Residue swaps in a minibinder against a TOD1/MUCI70 glycosyltransferase-like protein

The target was a TOD1/MUCI70 glycosyltransferase-like domain-containing protein from Mesangiospermae.

Target sequence: MVNTNMLYQQHVLHVLPLFIFQGNADSFGGNLSTLVRFSYFDHQNDNKEVPCGFLKKFPISDSDQIWMEKCDNVVVVSAIFNDHDKIRQPKGLGSKTLENVCFFMFVDDVTLNGLEHHGLISLNSVEYKVGVWRLVKVTKVDLYENPAMNGIIPKYLVHRLFPNSKFSIWVDAKLQLVVDPLLLVHSLVISENVDMAISKHPYYVHTMEEAMATARWKKWWDVNALRVQMETYCEHGLLPWSPSKKPYVSDVPDSALILRRHGLRSNLFSCFMFNELDAFNPRDQLPFAFVRDHMKPNLKLNMFEVEVFEQLTVEYRHNLKRIDGTNSATKKVSPSRRTKRAHQDLLYVNSSCCGKCQKYLSTMWGKEESND

Starting binder sequence: MDFTLAEILEDLGNAGESSSKSIIQRLLSRPERSEVVRDFARRVLDSSREVTPEILHELASFLRENGDD

The two are predicted to dock like this:
Amino acid sequence: MVNTNMLYQQHVLHVLPLFIFQGNADSFGGNLSTLVRFSYFDHQNDNKEVPCGFLKKFPISDSDQIWMEKCDNVVVVSAIFNDHDKIRQPKGLGSKTLENVCFFMFVDDVTLNGLEHHGLISLNSVEYKVGVWRLVKVTKVDLYENPAMNGIIPKYLVHRLFPNSKFSIWVDAKLQLVVDPLLLVHSLVISENVDMAISKHPYYVHTMEEAMATARWKKWWDVNALRVQMETYCEHGLLPWSPSKKPYVSDVPDSALILRRHGLRSNLFSCFMFNELDAFNPRDQLPFAFVRDHMKPNLKLNMFEVEVFEQLTVEYRHNLKRIDGTNSATKKVSPSRRTKRAHQDLLYVNSSCCGKCQKYLSTMWGKEESND
Amino acid sequence: MDFTLAEILEDLGNAGESSSKSIIQRLLSRPERSEVVRDFARRVLDSSREVTPEILHELASFLRENGDD
């Protein structure tokens, strides 16, 4: 019976992770302790519910939720908060994509006002659409005190927001896709037989390199909290990247483009990532390798080359003039001079995890501590 | 996903769209594909500076004829 294989696949999908839907109404993510979060990583012989957001209502309309639930195959998801980017229309789309792929963009009130100012929408409309993008308004009474955190919801809870989708593509709003989404999913996920596809970072291989860059360039303001996060991961077994981690080729992604097959392993990874981001900060490159390396069952991951990524998208600068909300259409050039330092650090971290992680932490934070 | 690779490539060709050479080369160079398909794709892609609609149709037809649909 040919359909026996399809029934088996449906049976496996029936055992998808069960989510905790109820909790303390004070937070979307539940304010979970480190011990509680890490207790969920080993799911291999377990059927228990996992925490995965939604402990507060996600503030979107019922109408938008109905449209999101109708998306039953591939969804392309992005978000613009605080009018930070212009809407970029994908290029290179075939007719099958236009008929069969859903495009959703999550936006706040500030962004909607900017779009109306430029004549792209009317705030009086029942629904908002700009080109291929259906816009989903996220009410300004938001889920996080710090609005920089709100982006983690559409980025890591896509499987919950689109419960009937089989595949998703997250794309940062700064990027314009220039390859058809069906071709992307087929090439990077289906043909590779993986749960998830993501680009390698152009510079960094080790989580600690990204952590030091995050602190040095003030990509996150609370440097002490960042130190606590990295100490926590080191204490609980974060290893520097080494060839023993193959087939994983790096610990640091460029997470601006993420392709997912929705299923047990992809959904668990996304939930565990969300819980770390909720607990610490929205810098998703920091928990990536730790979650990937400690979760069970293991994530099947395609970390594709930077050269491939550079042909999939055009990167634009964020809005520089907030008054008009318009950016120049210029591809961003990645700094290349840091590749040499990443190779040097790789040579020094081919040993046990906590000693080498602590060495990096001491180098960066020890300068501040020695001044005391 | 109900579409085969050949159907996606043909659709893109019909729409007059170009596609990334690196992505198409990556798909068609996979070890799971037959040597005949890999050799054909390599020759077609190496002889062209870009992946045109005509190339997309040629690749789709080849995949269909060789059972990689």

All structures and changes in binding described here were computed, and none was measured.

The first design combined A15S and D68E. Binder Ala15, in helix 1, had only grazed target Leu93 and Gly94, and Asp68, in the C-terminal tail, had made no lasting contact. Adding the two swaps was predicted to make binding tighter, and this design became the parent sequence. Ser15 hydrogen-bonded to the backbone of target Ser95, while Glu68 remained free. The new bond was the likelier cause, although neither swap was tried alone.

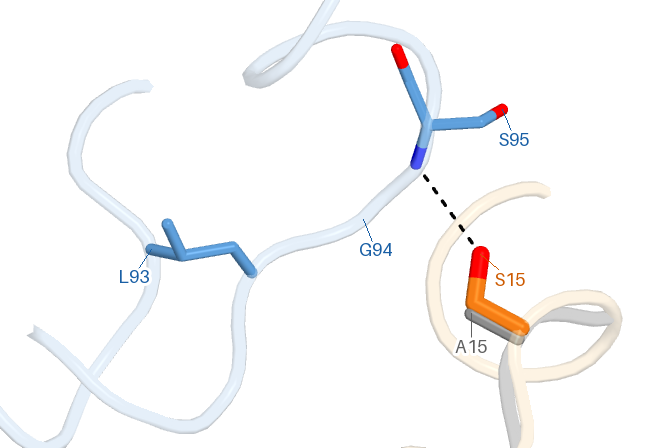
A15S beside target Leu93, Gly94 and Ser95, with the old side chain in gray, the new one in orange and target residues in blue. Here and below, any dashes link polar atoms that lie close in one sampled model; some don't hold up in repeat predictions, and the text doesn't count them.

D11L replaced a helix 1 aspartate that had rested against target Gly94, Ser95 and Lys96, hydrogen-bonding to Ser95 and to the backbone of both Ser95 and Lys96. The computed verdict was strongly destabilizing for binding, and the parent sequence was kept. Leu11 still touched Lys96 but made only a backbone-to-backbone bond with Ser95, and the bond from binder Ser15 also disappeared. Backbone amides at the start of a helix, as here in the target, need hydrogen-bond acceptors, which aspartate probably supplied and leucine could not.

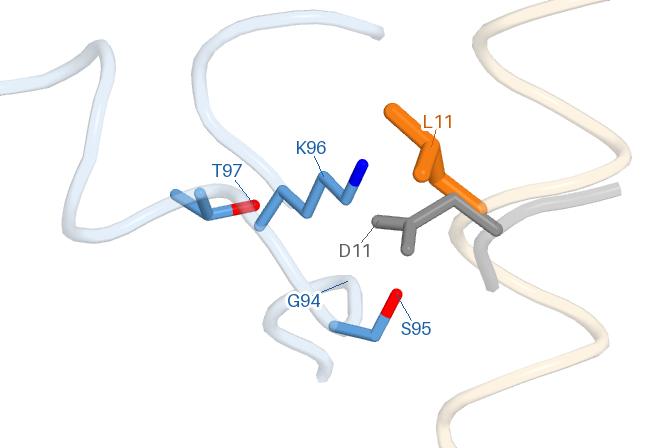
D11L with target Gly94, Ser95, Lys96 and Thr97.

I23L changed a helix 2 residue that had packed against target Leu183 and Leu312. The prediction flagged it as making little difference to affinity, and it was not retained. Leu23 kept Leu312 and traded Leu183 for Val179, Ser187 and Leu188. This largely hydrophobic patch seemed to accept either isomer.

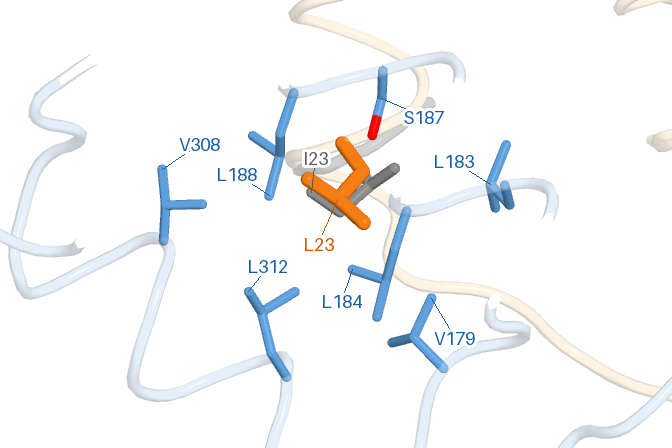
I23L among target Val179, Leu183, Ser187, Leu188 and Leu312.

E17A altered the loop between the binder's first two helices, where Glu17 had lain against target Gly92. Modelled engagement of the target intensified, and the design became the parent sequence. Ala17 kept the Gly92 contact, while binder Leu5 gained a contact with target His186 and binder Ser15 one with target Gly94. The glutamate had formed no salt bridge or hydrogen bond with the target, so removing its charge may have let the loop settle more easily.

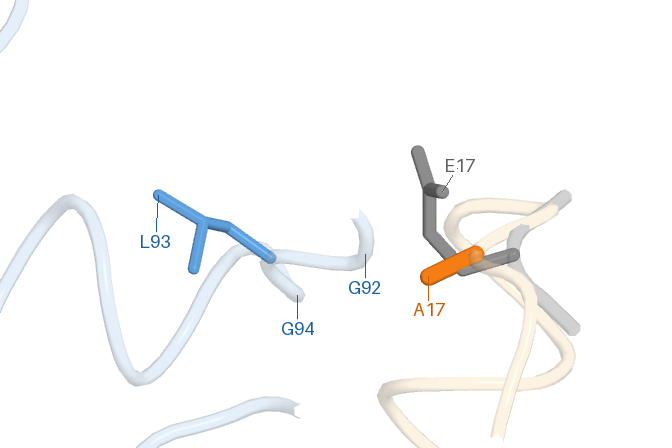
E17A next to target Gly92, Leu93 and Gly94.

The next design carried L5Y, A17I and E32K. Leu5, in helix 1, had touched target His186, Ala17 had touched Gly92, and the loop residue Glu32 had lacked a regular partner. Introducing these swaps was expected to leave binding about the same, and the parent sequence stood. Tyr5 lay against target Leu183, His186 and Ser187 and hydrogen-bonded to Ser187, Ile17 additionally reached Leu93, and Lys32 found no partner. Binder Leu12 and Ile23, however, both lost target Leu183, so gains and losses may have cancelled.

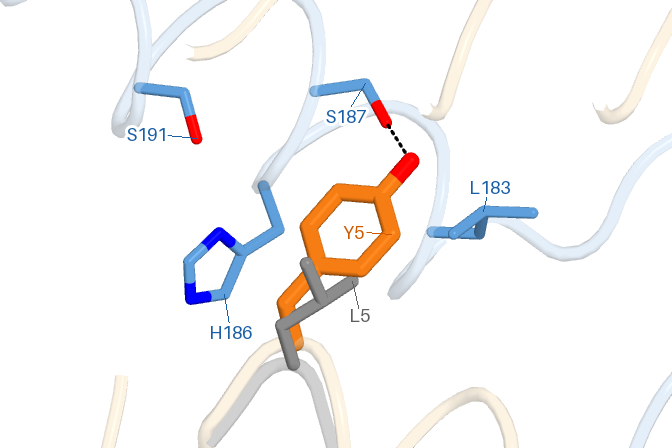
L5Y with target Leu183, His186, Ser187 and Ser191.

S48A changed a loop serine that had no persistent contact with the target. Its modelled effect on binding was negligible, and it was not carried forward. Ala48 likewise stayed clear of the target, consistent with a position outside the interface.

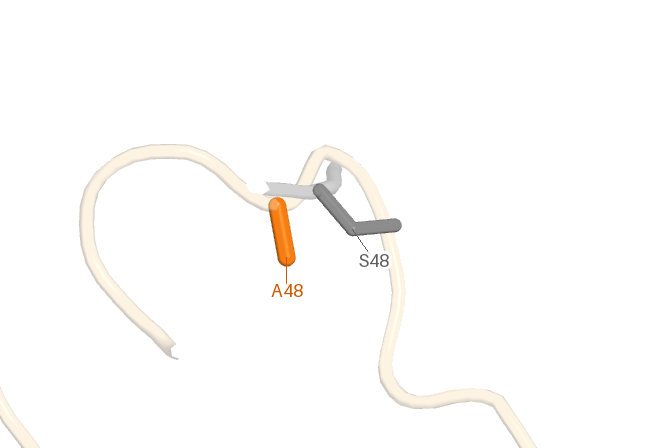
S48A, with no target residue close enough to be drawn.

I8P and I23V were made together. Ile8, in helix 1, had packed against target Leu182, Leu183 and His186, and Ile23 against Leu183 and Leu312. Adding the pair was predicted to make binding much weaker, and the parent sequence was kept. The binder could no longer be placed reliably, so new contacts could not be assigned. Proline may have disrupted helix 1, and the shorter valine may have underfilled its patch, but the two effects were not separated.

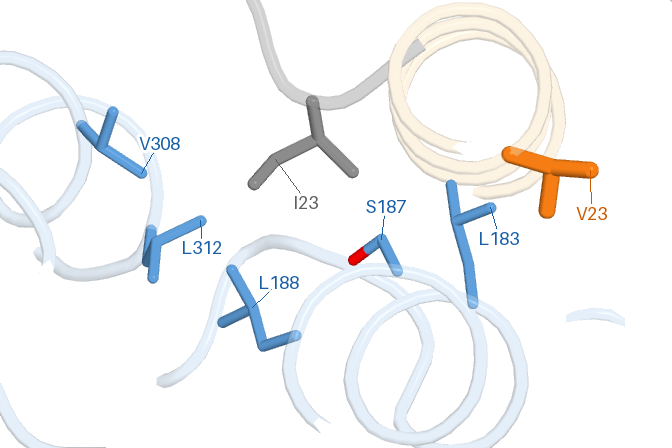
I23V laid onto the parent pose, with target Leu183, Ser187, Leu188, Val308 and Leu312.

Another design combined T4S, A17N and R26Y. The loop residue Thr4 had brushed target His186, Ala17 had touched Gly92, and Arg26, in helix 2, had formed a salt bridge with Glu192 and a hydrogen bond with Asn302. The computed verdict was destabilizing for binding, and the swaps were dropped. Ser4 still only brushed His186, Asn17 added a bond to the Leu93 backbone, and Tyr26 rested on Leu188 and Val308 without either polar link. Losing the salt bridge was a plausible cause, though Asn17 could also have contributed.

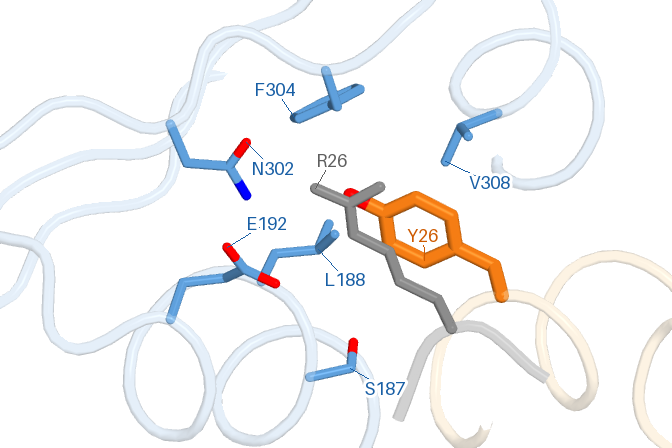
R26Y with target Leu188, Glu192, Asn302, Phe304 and Val308.

D69S changed the binder's C-terminal residue, which had made no stable contact with the target. The prediction flagged an affinity loss, and the parent sequence was kept. Ser69 made no stable contact either. Elsewhere, binder Leu5 lost target His186, while binder Ile24 and Arg26 gained target Leu183 and Val308, respectively. These contacts did not explain the result.

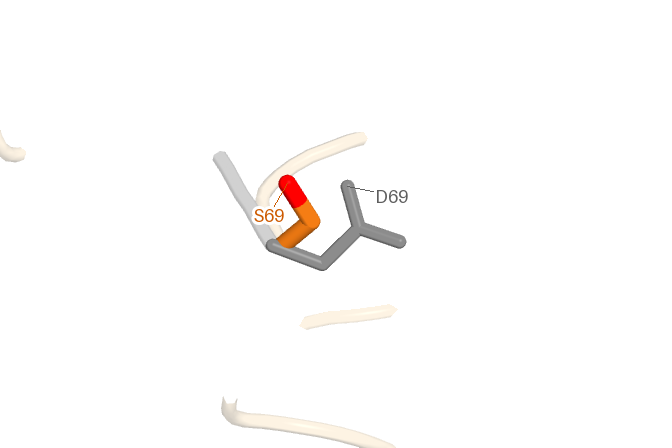
D69S, with no target residue near enough to be shown.

A17S added a hydroxyl to the loop residue lying against target Gly92. Modelled engagement of the target waned, and Ala17 was retained. Ser17 kept Gly92 and bonded to the Leu93 backbone, but binder Ser20 and Ser22 lost hydrogen bonds to target Gln311, and binder Ser15 lost its contact with Gly94. The new bond may have drawn the loop out of register. Asn17 had made the same bond in another design predicted to bind more weakly.

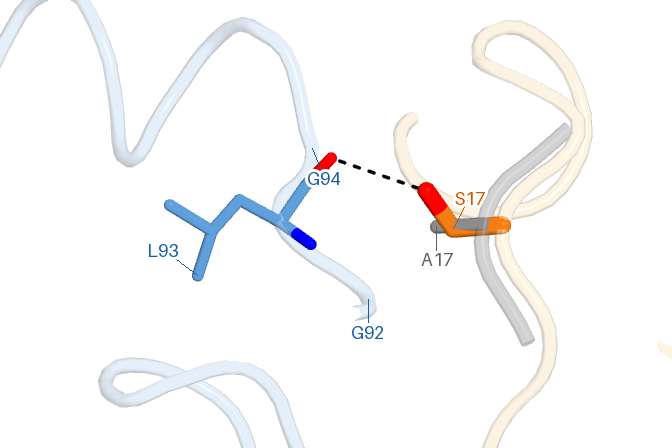
A17S next to target Gly92, Leu93 and Gly94.

S15Q lengthened the helix 1 residue that had touched target Gly94 and bonded to the Ser95 backbone. Introducing it was expected to lower binding, and the parent sequence stood. Gln15 lay against Gly94 and Ser95 without the hydrogen bond, and binder Leu5 lost target His186. Glutamine was probably too long to place its polar group where the serine hydroxyl had been.

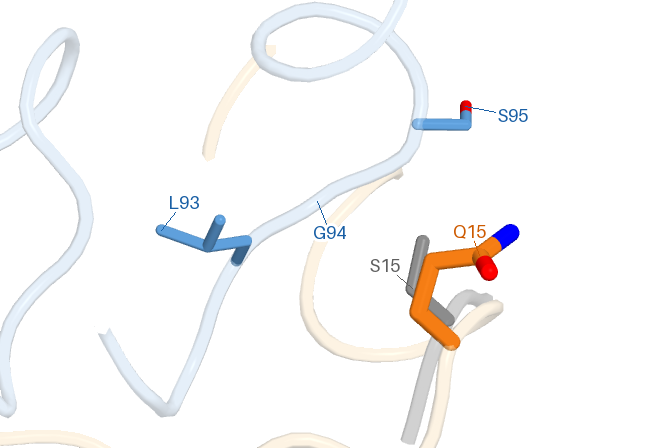
S15Q beside target Leu93, Gly94 and Ser95.

I23L, L27T and H57L were then combined. In helix 2, Ile23 had packed against target Leu183 and Leu312, and Leu27 against Leu183 and Ser187, while His57, in helix 4, had no steady partner. The combination was computed to be favorable for binding and became the parent sequence. Leu23 spanned target Leu183, Ser187, Leu188, Val308 and Leu312, Thr27 hydrogen-bonded to Ser187, and Leu57 stayed off the interface. Because I23L alone had been neutral in an earlier parent, the smaller, polar Thr27 may have helped Leu23 fit, but no swap could be credited individually.

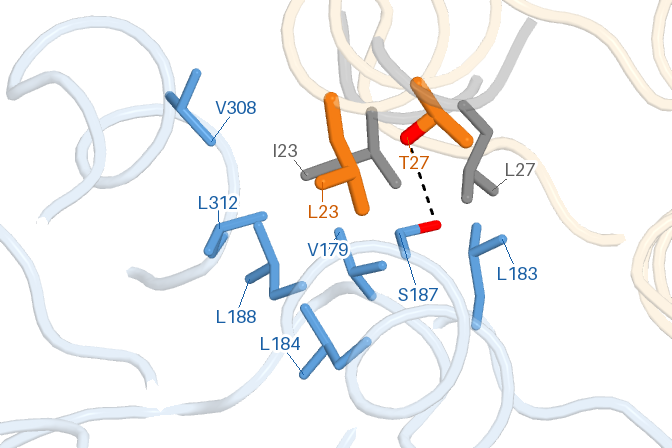
I23L and L27T among target Leu183, Ser187, Leu188, Val308 and Leu312.

L5W and L23K were introduced together. The backbone of Leu5 had hydrogen-bonded to target His186, and Leu23 had filled the patch around Leu183, Leu188 and Leu312. Adding both was predicted to make binding far weaker, and the parent sequence was kept. No dependable binding pose emerged. Burying a charged lysine among leucines was the likelier problem, although the bulky tryptophan could not be excluded.

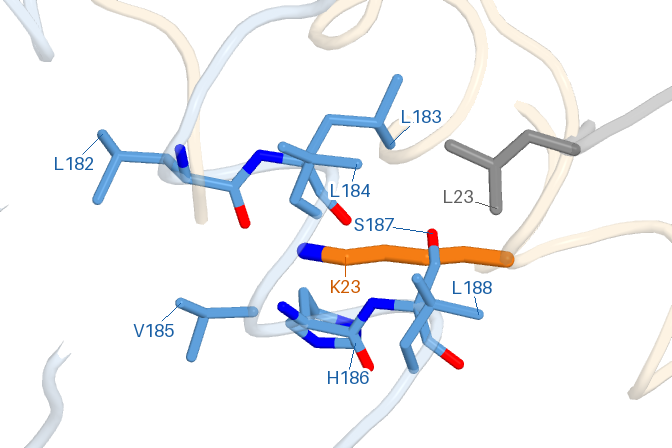
L23K laid onto the parent pose, with target Leu183, Leu184, Ser187 and Leu188.

The best design overall carried A15S, E17A, I23L, L27T, H57L and D68E. It had a confidently modelled interface and was predicted to bind far better than the starting binder.

Final binder sequence: MDFTLAEILEDLGNSGASSSKSLIQRTLSRPERSEVVRDFARRVLDSSREVTPEILLELASFLRENGED

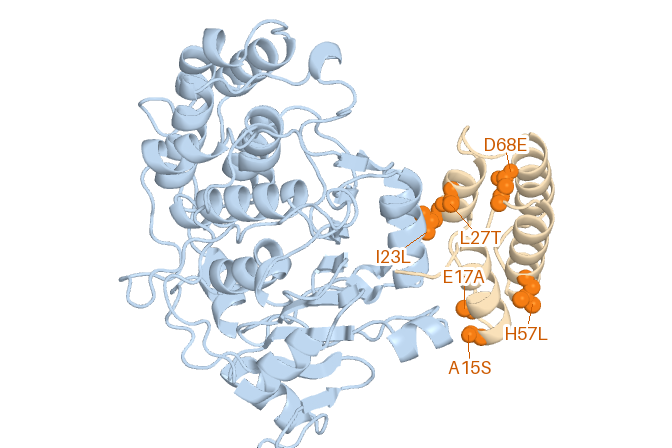
The final complex, with the target in pale blue, the binder in pale orange and side chains that differ from the start as orange spheres.

The predictions favored a hydrophobic center with well-placed polar contacts around it. Binder Phe3, Ile8, Leu12, Leu23 and Ile24 covered the target surface around Leu182 and Leu183, with either leucine or isoleucine tolerated at position 23. At the target's Gly92 to Lys96 segment, the predictions favored aspartate at binder position 11, a short hydrogen-bonding serine at 15 and a small nonpolar alanine at 17. Along the other edge, the best design paired binder Ser20 and Ser22 with target Gln311, Thr27 with Ser187, and Arg26 and Arg30 with Glu192.

The predictions argued against leucine at binder position 11, glutamine at 15, polar or charged residues at 17 and, for unclear reasons, serine at 69. Proline at 8, lysine at 23 and loss of Arg26 also appeared worth avoiding, although each was seen only alongside other swaps.